A tryptophan in a surface loop stands out at this site on the target, a PTS EIIA type-1 domain-containing protein from Idiomarina. The binder is an antibody Fv. All structures and outcomes here are computed predictions, and no binding has been measured.

Target sequence: MPAFSLLAPCSGRLVDSSHHPSPLIRAHWLGRTTCIDVSSNQLLAPTAAKVDYVSPAGNFIHLLSSQHGRIMLFLGAYEQSTKIPAIQRHISSGNEVERGAPLLSLNQTLLRQQTNLYNLMAVILQPNIEFDTLTLRNSGAVTALESELVIQKDVS

Starting antibody: VH: QVQLQQSGPRLVRPSQTLSLTCAISGDSISTDGYEDSWIRQSPSRGLEWLGRTFFVFIWLNKYAVSVESRITVNPDTSRNQFTLQLNSVTPEDTALYYCAREHLGDGDEEFKAYWGQGTLVTVSS VL: QSALTQPASVSGSPGQSITISCTGTSSEIENLEYVHWYQQHPDKAPKVLLYETSKRPSGVSSRFSGSKSGNTASLTISGLQAEDQADYHCQSLTRYGRLVFGGGTKLTVL

A model of the two together, with the target as the first chain:
Amino acid sequence: MPAFSLLAPCSGRLVDSSHHPSPLIRAHWLGRTTCIDVSSNQLLAPTAAKVDYVSPAGNFIHLLSSQHGRIMLFLGAYEQSTKIPAIQRHISSGNEVERGAPLLSLNQTLLRQQTNLYNLMAVILQPNIEFDTLTLRNSGAVTALESELVIQKDVS
Amino acid sequence: QVQLQQSGPRLVRPSQTLSLTCAISGDSISTDGYEDSWIRQSPSRGLEWLGRTFFVFIWLNKYAVSVESRITVNPDTSRNQFTLQLNSVTPEDTALYYCAREHLGDGDEEFKAYWGQGTLVTVSS
Amino acid sequence: QSALTQPASVSGSPGQSITISCTGTSSEIENLEYVHWYQQHPDKAPKVLLYETSKRPSGVSSRFSGSKSGNTASLTISGLQAEDQADYHCQSLTRYGRLVFGGGTKLTVL
């Protein structure tokens, strides 16, 4: 099997998606999902990709990666606001980004003061290969662009 | 009251494209959190989910692996409807076709599900 | 091959309880999540009976209950009635966002 490497787009702690308040995230409706309780001030492109869509507030980002498939980055719960004070968006739909490109700047003070929902970054993957022996990590600390999100699945 | 009304041909020849329409009344197709799906039923395969379109900021589609290379589900916001296109049909595509609209719930909203009346499609020379 | 396995048929007498199982058989279904159950009478569209494993929509009798253990979901019908004679289908979400139905179970009320 080829290695499948997906780096964390932000630093924080992994939280299992079953704890997410949104049923869309808990049900894995959009794809395979893990969540990061974000502690860093930036969201970075985890891989080279095309930005297929970014919401006006920046809280939903859909990336197309030839190496990985589809990656969605969903901060908090579903919110249609055009502006979220804690978020500064650096990309637009149609942009192409390299790994490490800034996608968002995050104000942690404002993010923590609003609701916990805006702290949780759902990392959602629709892989372009079979994923049967692989899983997304659901616990532990991650560092942006250093920590792997995908591991071999344990036999249980 | 939300209602789904299906329309489309009942006879399609092999190798042609099957096109069906599901018109929604009583709600907007763009209401967040609804899955709009096509399902078919035959004696040999039972119920078979074919695919869906789903609106969360943008339209996101997903299709069953068995038909993924031949299927398209398209929302049409101007007509408040969604369509099924199934290319290159064979007699094995003969089935009773349903459209369905389901809401998974978000926060305090309760589950809602609506089904069309069904359209029997025969694929035959 | 179906990723969800149901018994082809079950039967019971009026007043009895019966259980219909739905078991994930594919690596795409590691644990059953958000299992829906549908009841279908002849010549009718399926009707949602239970959603998210055990939740009942408004208007569905409390005689219908659901549970999950590991990779098997169960629909239990208590106090069987003649009108419960129907086909029952389970549905689950795969981990890639696709839906799958079980093969269906024909319930006969004797």

Numbering is sequential along each chain. Antibody residues are marked heavy-chain or light-chain, and unmarked residues belong to the target. At the start, both antibody chains meet that tryptophan, Trp29, while CDR-H2 also covers an aromatic patch formed by Tyr53, Phe60, Phe74 and Tyr78. Each variant is built on and compared with the incumbent, the best design so far.

Q: What do heavy-chain Val56→Thr in CDR-H2 and light-chain Tyr34→Trp in CDR-L1 do together?

A: Predicted binding is weaker, and the start remains the incumbent. The original valine rests against Tyr78 and the tyrosine against Ala27. The variant cannot be placed reliably on the target, so contacts do not explain the loss, and neither edit can be singled out.

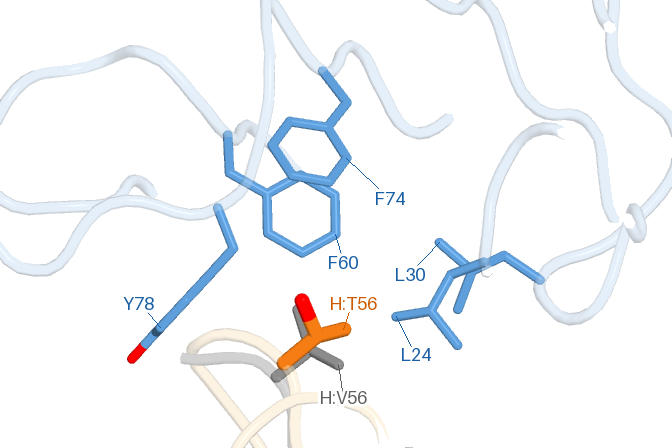
Heavy-chain Val56→Thr near Leu24, Phe74 and Tyr78, with the old side chain gray, the new one orange and target residues blue. Dashes in these pictures mark polar contacts in a single prediction; the text goes by what most predictions agree on, which may be fewer bonds.

Q: How about heavy-chain Leu104→Phe in CDR-H3 with light-chain Gly97→Gln in CDR-L3?

A: Predicted affinity is far higher, and this variant becomes the incumbent. The phenylalanine keeps the leucine's contact with Trp29 and adds Leu24. Where the glycine only grazes His28 and Trp29, the glutamine lies against Leu30 and Gly31. Light-chain Tyr34 and light-chain Leu99 also close on Trp29, although heavy-chain Arg52 loses its hydrogen bond to that residue's backbone. Fuller packing around the loop probably explains the gain, which belongs to the pair.

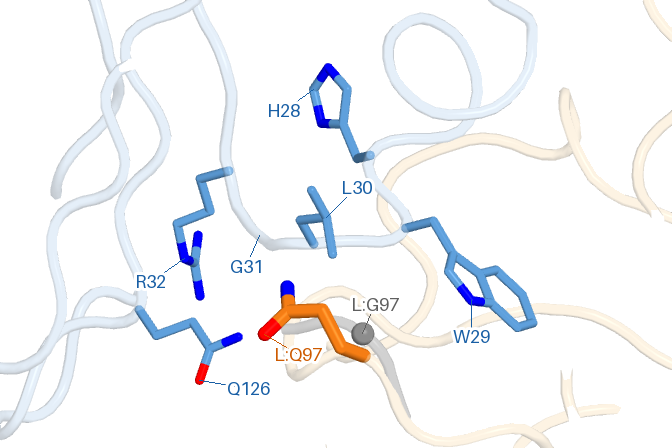
Light-chain Gly97→Gln beside His28, Trp29, Leu30 and Gly31.

Q: What follows from light-chain Tyr96→Leu in CDR-L3?

A: Predicted affinity is about the same, so the incumbent stays. The tyrosine hydrogen-bonds to Asp132, whereas the leucine finds no lasting partner, suggesting that this bond contributes little.

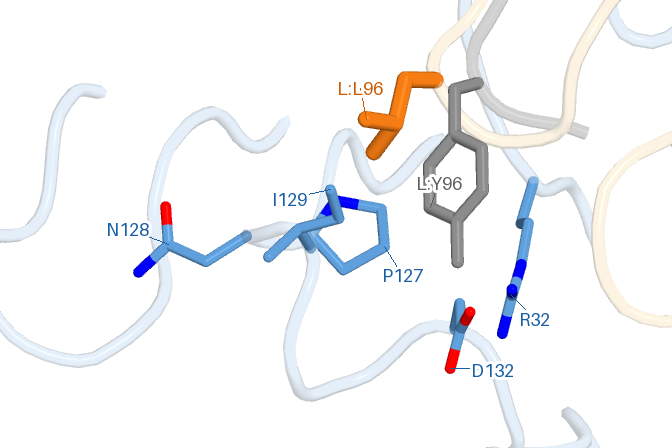
Light-chain Tyr96→Leu near Arg32 and Asp132.

Q: What is the effect of heavy-chain Asp32→Asn in CDR-H1?

A: The edit is expected to enhance affinity and is carried forward. The aspartate hydrogen-bonds to Tyr78 and Gln80, while the neutral asparagine nestles against both. Heavy-chain Val56 trades Leu24 for Phe74, heavy-chain Ile58 gains His62, and heavy-chain Asp106 reaches Tyr78. Removing a charge may let these loops settle more closely on the aromatic patch.

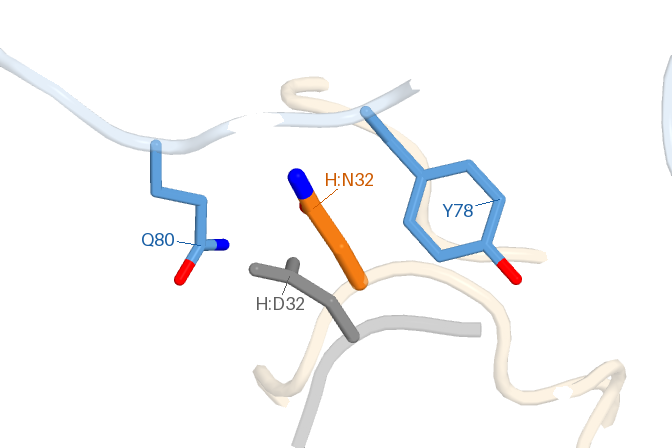
Heavy-chain Asp32→Asn beside Tyr78 and Gln80.

Q: How does heavy-chain Asp106→Tyr in CDR-H3 fare?

A: Predicted binding is essentially unchanged, and the aspartate stays. The ring keeps the contact with Tyr78 and spreads over Pro21, Ser22, Gly76 and Ala77. Covering this extra surface apparently brings no net benefit.

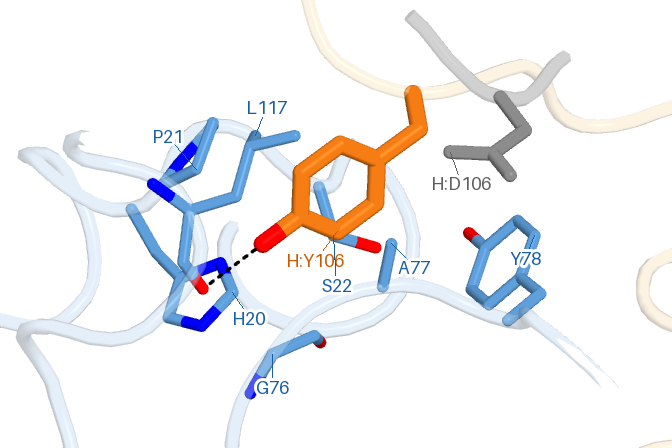
Heavy-chain Asp106→Tyr among Pro21, Ser22, Gly76, Ala77 and Tyr78.

Q: What if heavy-chain Phe57→Ser in CDR-H2 accompanies heavy-chain Asp106→Ile?

A: This variant is expected to be a weaker binder and is set aside. The phenylalanine touches Tyr53, Ser55, Phe60 and Phe74. Serine retains only Tyr53 of these, though it hydrogen-bonds to Glu79, and heavy-chain Asn32 loses its packing on Tyr78 and Gln80. The isoleucine keeps Tyr78 and adds Ala77. Losing the ring seems the likelier cause, but the edits are not separated here.

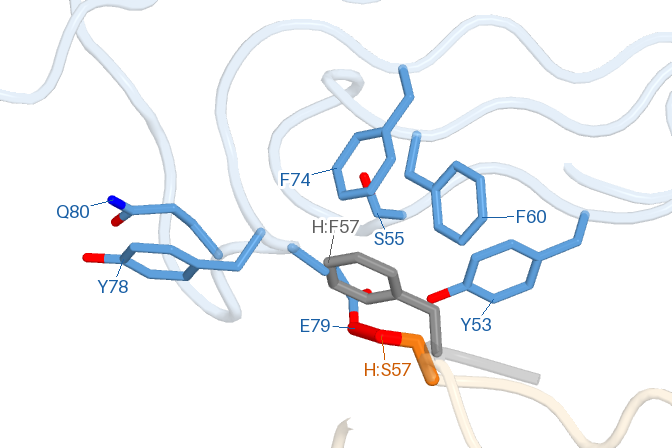
Heavy-chain Phe57→Ser near Tyr53, Phe60, Phe74 and Glu79.

Q: And heavy-chain Phe57→Leu alone?

A: Predicted affinity is lower, so the phenylalanine remains. Leucine meets Tyr53, Phe60 and Glu79, and its backbone hydrogen-bonds to Tyr53, but it misses Ser55 and Phe74. Heavy-chain Asn32 again loses its packing. Hydrophobic character alone appears insufficient, perhaps because the patch needs a broad, flat ring.

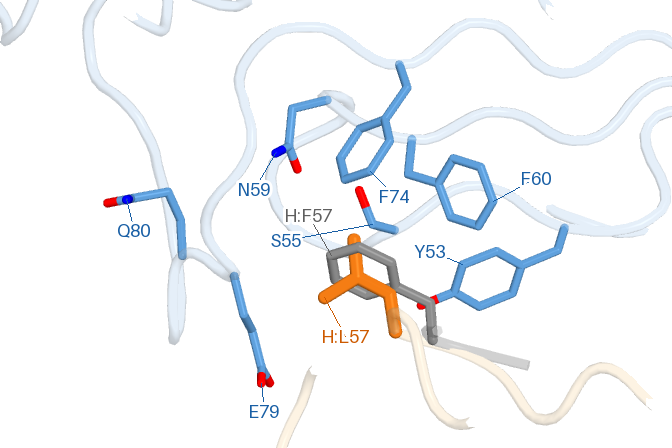
Heavy-chain Phe57→Leu with Tyr53, Ser55, Phe60 and Phe74.

Q: What does heavy-chain Phe54→Ile in CDR-H2 do?

A: Predicted binding is stronger, giving a new incumbent. The phenylalanine touches Leu24, Trp29 and Leu30, and the isoleucine only Leu30. However, heavy-chain Arg52 regains its hydrogen bond to the Trp29 backbone, and heavy-chain Val56 also reaches Leu30. The smaller side chain may give its neighbours room to fit.

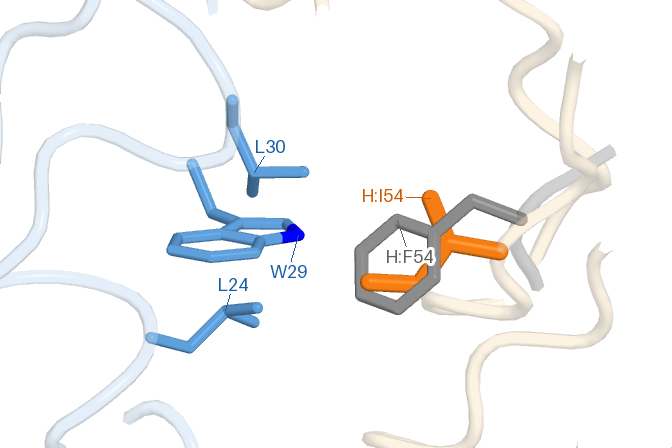
Heavy-chain Phe54→Ile beside Leu24, Trp29 and Leu30.

Q: How does heavy-chain Gly107→Ala in CDR-H3 compare?

A: It is expected to leave affinity much as it is, and is not kept. The glycine just brushes Tyr118, while the alanine's methyl group meets Pro21. Light-chain Tyr34 gains a hydrogen bond to the Arg26 backbone as light-chain Glu52 loses Pro23, changes that may offset each other.

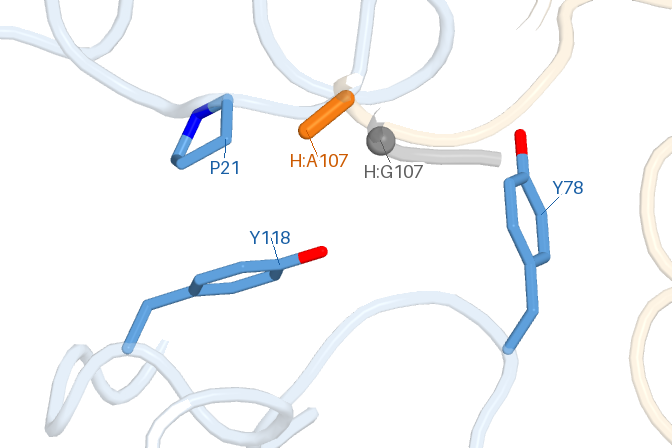
Heavy-chain Gly107→Ala near Pro21, Tyr78 and Tyr118.

Q: What comes of heavy-chain Phe57→Arg with light-chain Leu93→Ile in CDR-L3?

A: Predicted binding is far weaker, and the incumbent stands. Arginine keeps Tyr53 and Phe60 and hydrogen-bonds to the backbone of Glu79 and Gln80, but gives up Ser55 and Phe74. Heavy-chain Val56 also loses Phe74, and heavy-chain Ile58 loses Phe60. The light-chain isoleucine touches Trp29 as the leucine does. A charge in the aromatic patch is the more plausible cause, though either edit may contribute.

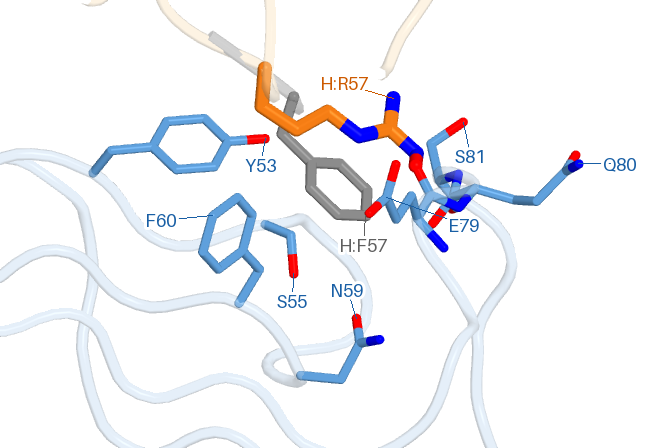
Heavy-chain Phe57→Arg among Tyr53, Phe60, Glu79 and Gln80.

Q: What about heavy-chain Ile58→Tyr in CDR-H2?

A: This edit is expected to reduce affinity and is dropped. Isoleucine sits against the strand residues Tyr53, Phe60 and His62. Tyrosine adds a hydrogen bond to Asp52 but leaves Phe60, and heavy-chain Val56 parts from Leu30. The compact, branched side chain probably fits this surface better.

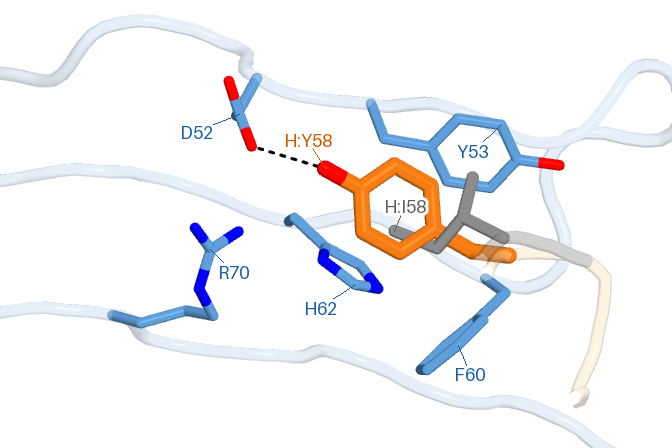
Heavy-chain Ile58→Tyr with Asp52, Tyr53, Phe60 and His62.

Q: What happens with light-chain Tyr34→Arg?

A: The variant is expected to be a weaker binder, so the tyrosine stays. Arginine keeps Ala27 and adds Trp29, but heavy-chain Arg52 loses its bond to the Trp29 backbone, and heavy-chain Ile54 and heavy-chain Val56 both leave Leu30. The long, charged side chain may disturb how the target loop sits between the antibody chains.

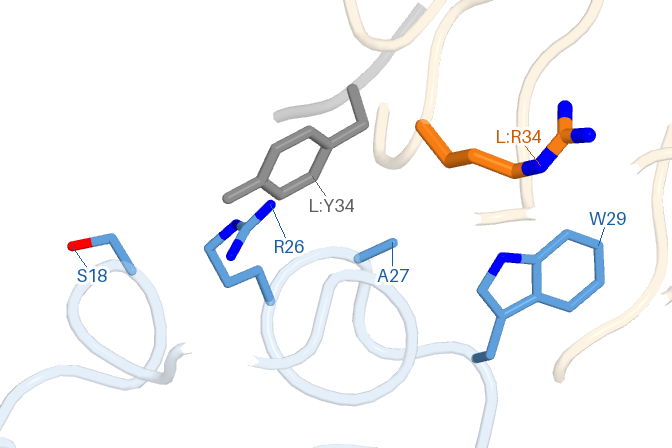
Light-chain Tyr34→Arg near Arg26, Ala27 and Trp29.

Q: How do heavy-chain Phe57→Tyr and light-chain Gln97→Ala fare together?

A: Predicted affinity holds about level, and neither edit is kept. The tyrosine preserves the ring's contacts with Tyr53, Ser55, Phe60 and Phe74, and hydrogen-bonds to Asn59 and the Glu79 backbone. The alanine only skims the loop where the glutamine lies against Leu30 and Gly31. Both edits may be neutral, or a gain may mask a loss.

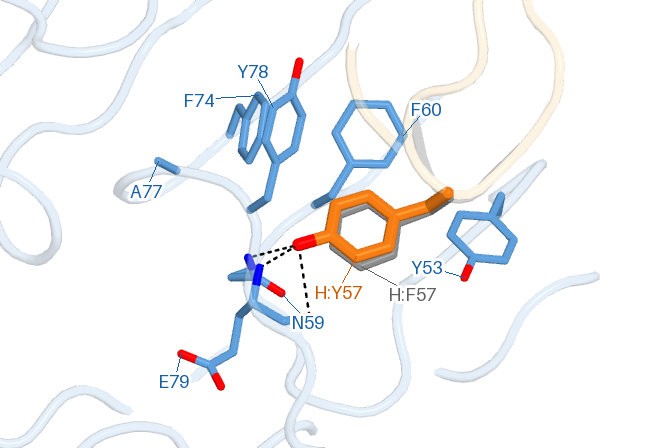
Heavy-chain Phe57→Tyr among Tyr53, Asn59, Phe60, Phe74 and Glu79.

Q: What is the result of heavy-chain Glu35→Trp in CDR-H1?

A: Predicted affinity is lower, and the glutamate is retained. Both side chains touch Trp29, but only the glutamate hydrogen-bonds to it. Light-chain Glu52 also loses Pro23. Added bulk seems a poor substitute for a hydrogen-bond acceptor here.

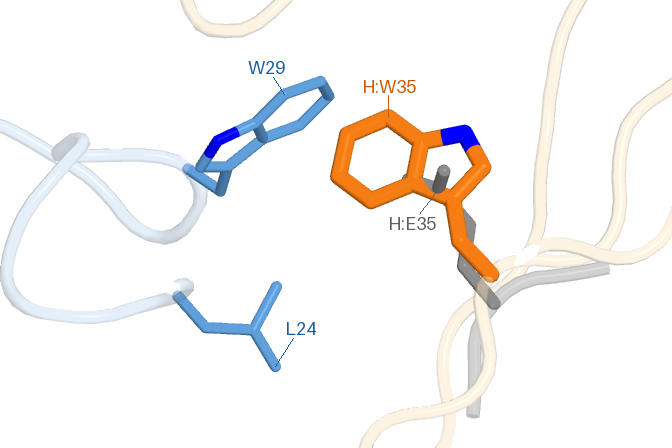
Heavy-chain Glu35→Trp beside Leu24 and Trp29.

The best design overall carries heavy-chain Asp32→Asn, heavy-chain Phe54→Ile, heavy-chain Leu104→Phe and light-chain Gly97→Gln. It is expected to be a far stronger binder than the start, and its interface is modelled with confidence.

Final antibody: VH: QVQLQQSGPRLVRPSQTLSLTCAISGDSISTNGYEDSWIRQSPSRGLEWLGRTIFVFIWLNKYAVSVESRITVNPDTSRNQFTLQLNSVTPEDTALYYCAREHFGDGDEEFKAYWGQGTLVTVSS VL: QSALTQPASVSGSPGQSITISCTGTSSEIENLEYVHWYQQHPDKAPKVLLYETSKRPSGVSSRFSGSKSGNTASLTISGLQAEDQADYHCQSLTRYQRLVFGGGTKLTVL

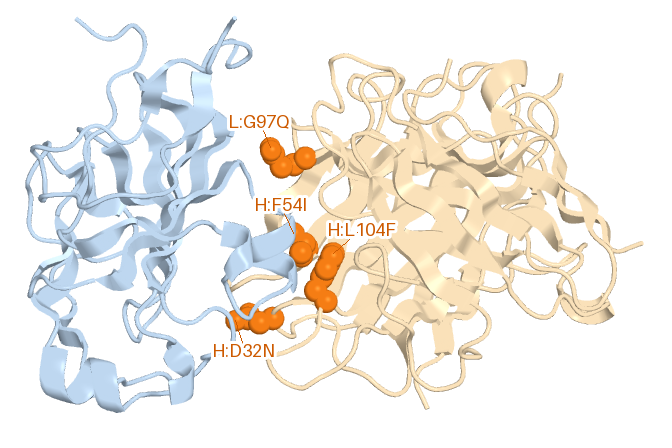
The final complex, with the target pale blue, the antibody pale orange and side chains that differ from the start as orange spheres.

The predictions favor a binder that holds two areas of this target. On the aromatic patch, they favor a ring at heavy-chain 57, phenylalanine or possibly tyrosine, flanked by the compact hydrophobic heavy-chain Val56 and heavy-chain Ile58, with neutral heavy-chain Asn32 beside Gln80. Around the Trp29 loop, they favor hydrogen bonds from heavy-chain Glu35 and heavy-chain Arg52, isoleucine over phenylalanine at heavy-chain 54, tyrosine at light-chain 34, and the pairing of heavy-chain Phe104 with light-chain Gln97.

They disfavor small, aliphatic or positively charged replacements at heavy-chain 57, tyrosine at heavy-chain 58, tryptophan at heavy-chain 35 and arginine at light-chain 34. Extra contact from heavy-chain 106 or 107 offers no clear predicted gain, and a new hydrogen bond does not appear to repay lost packing on the aromatic patch.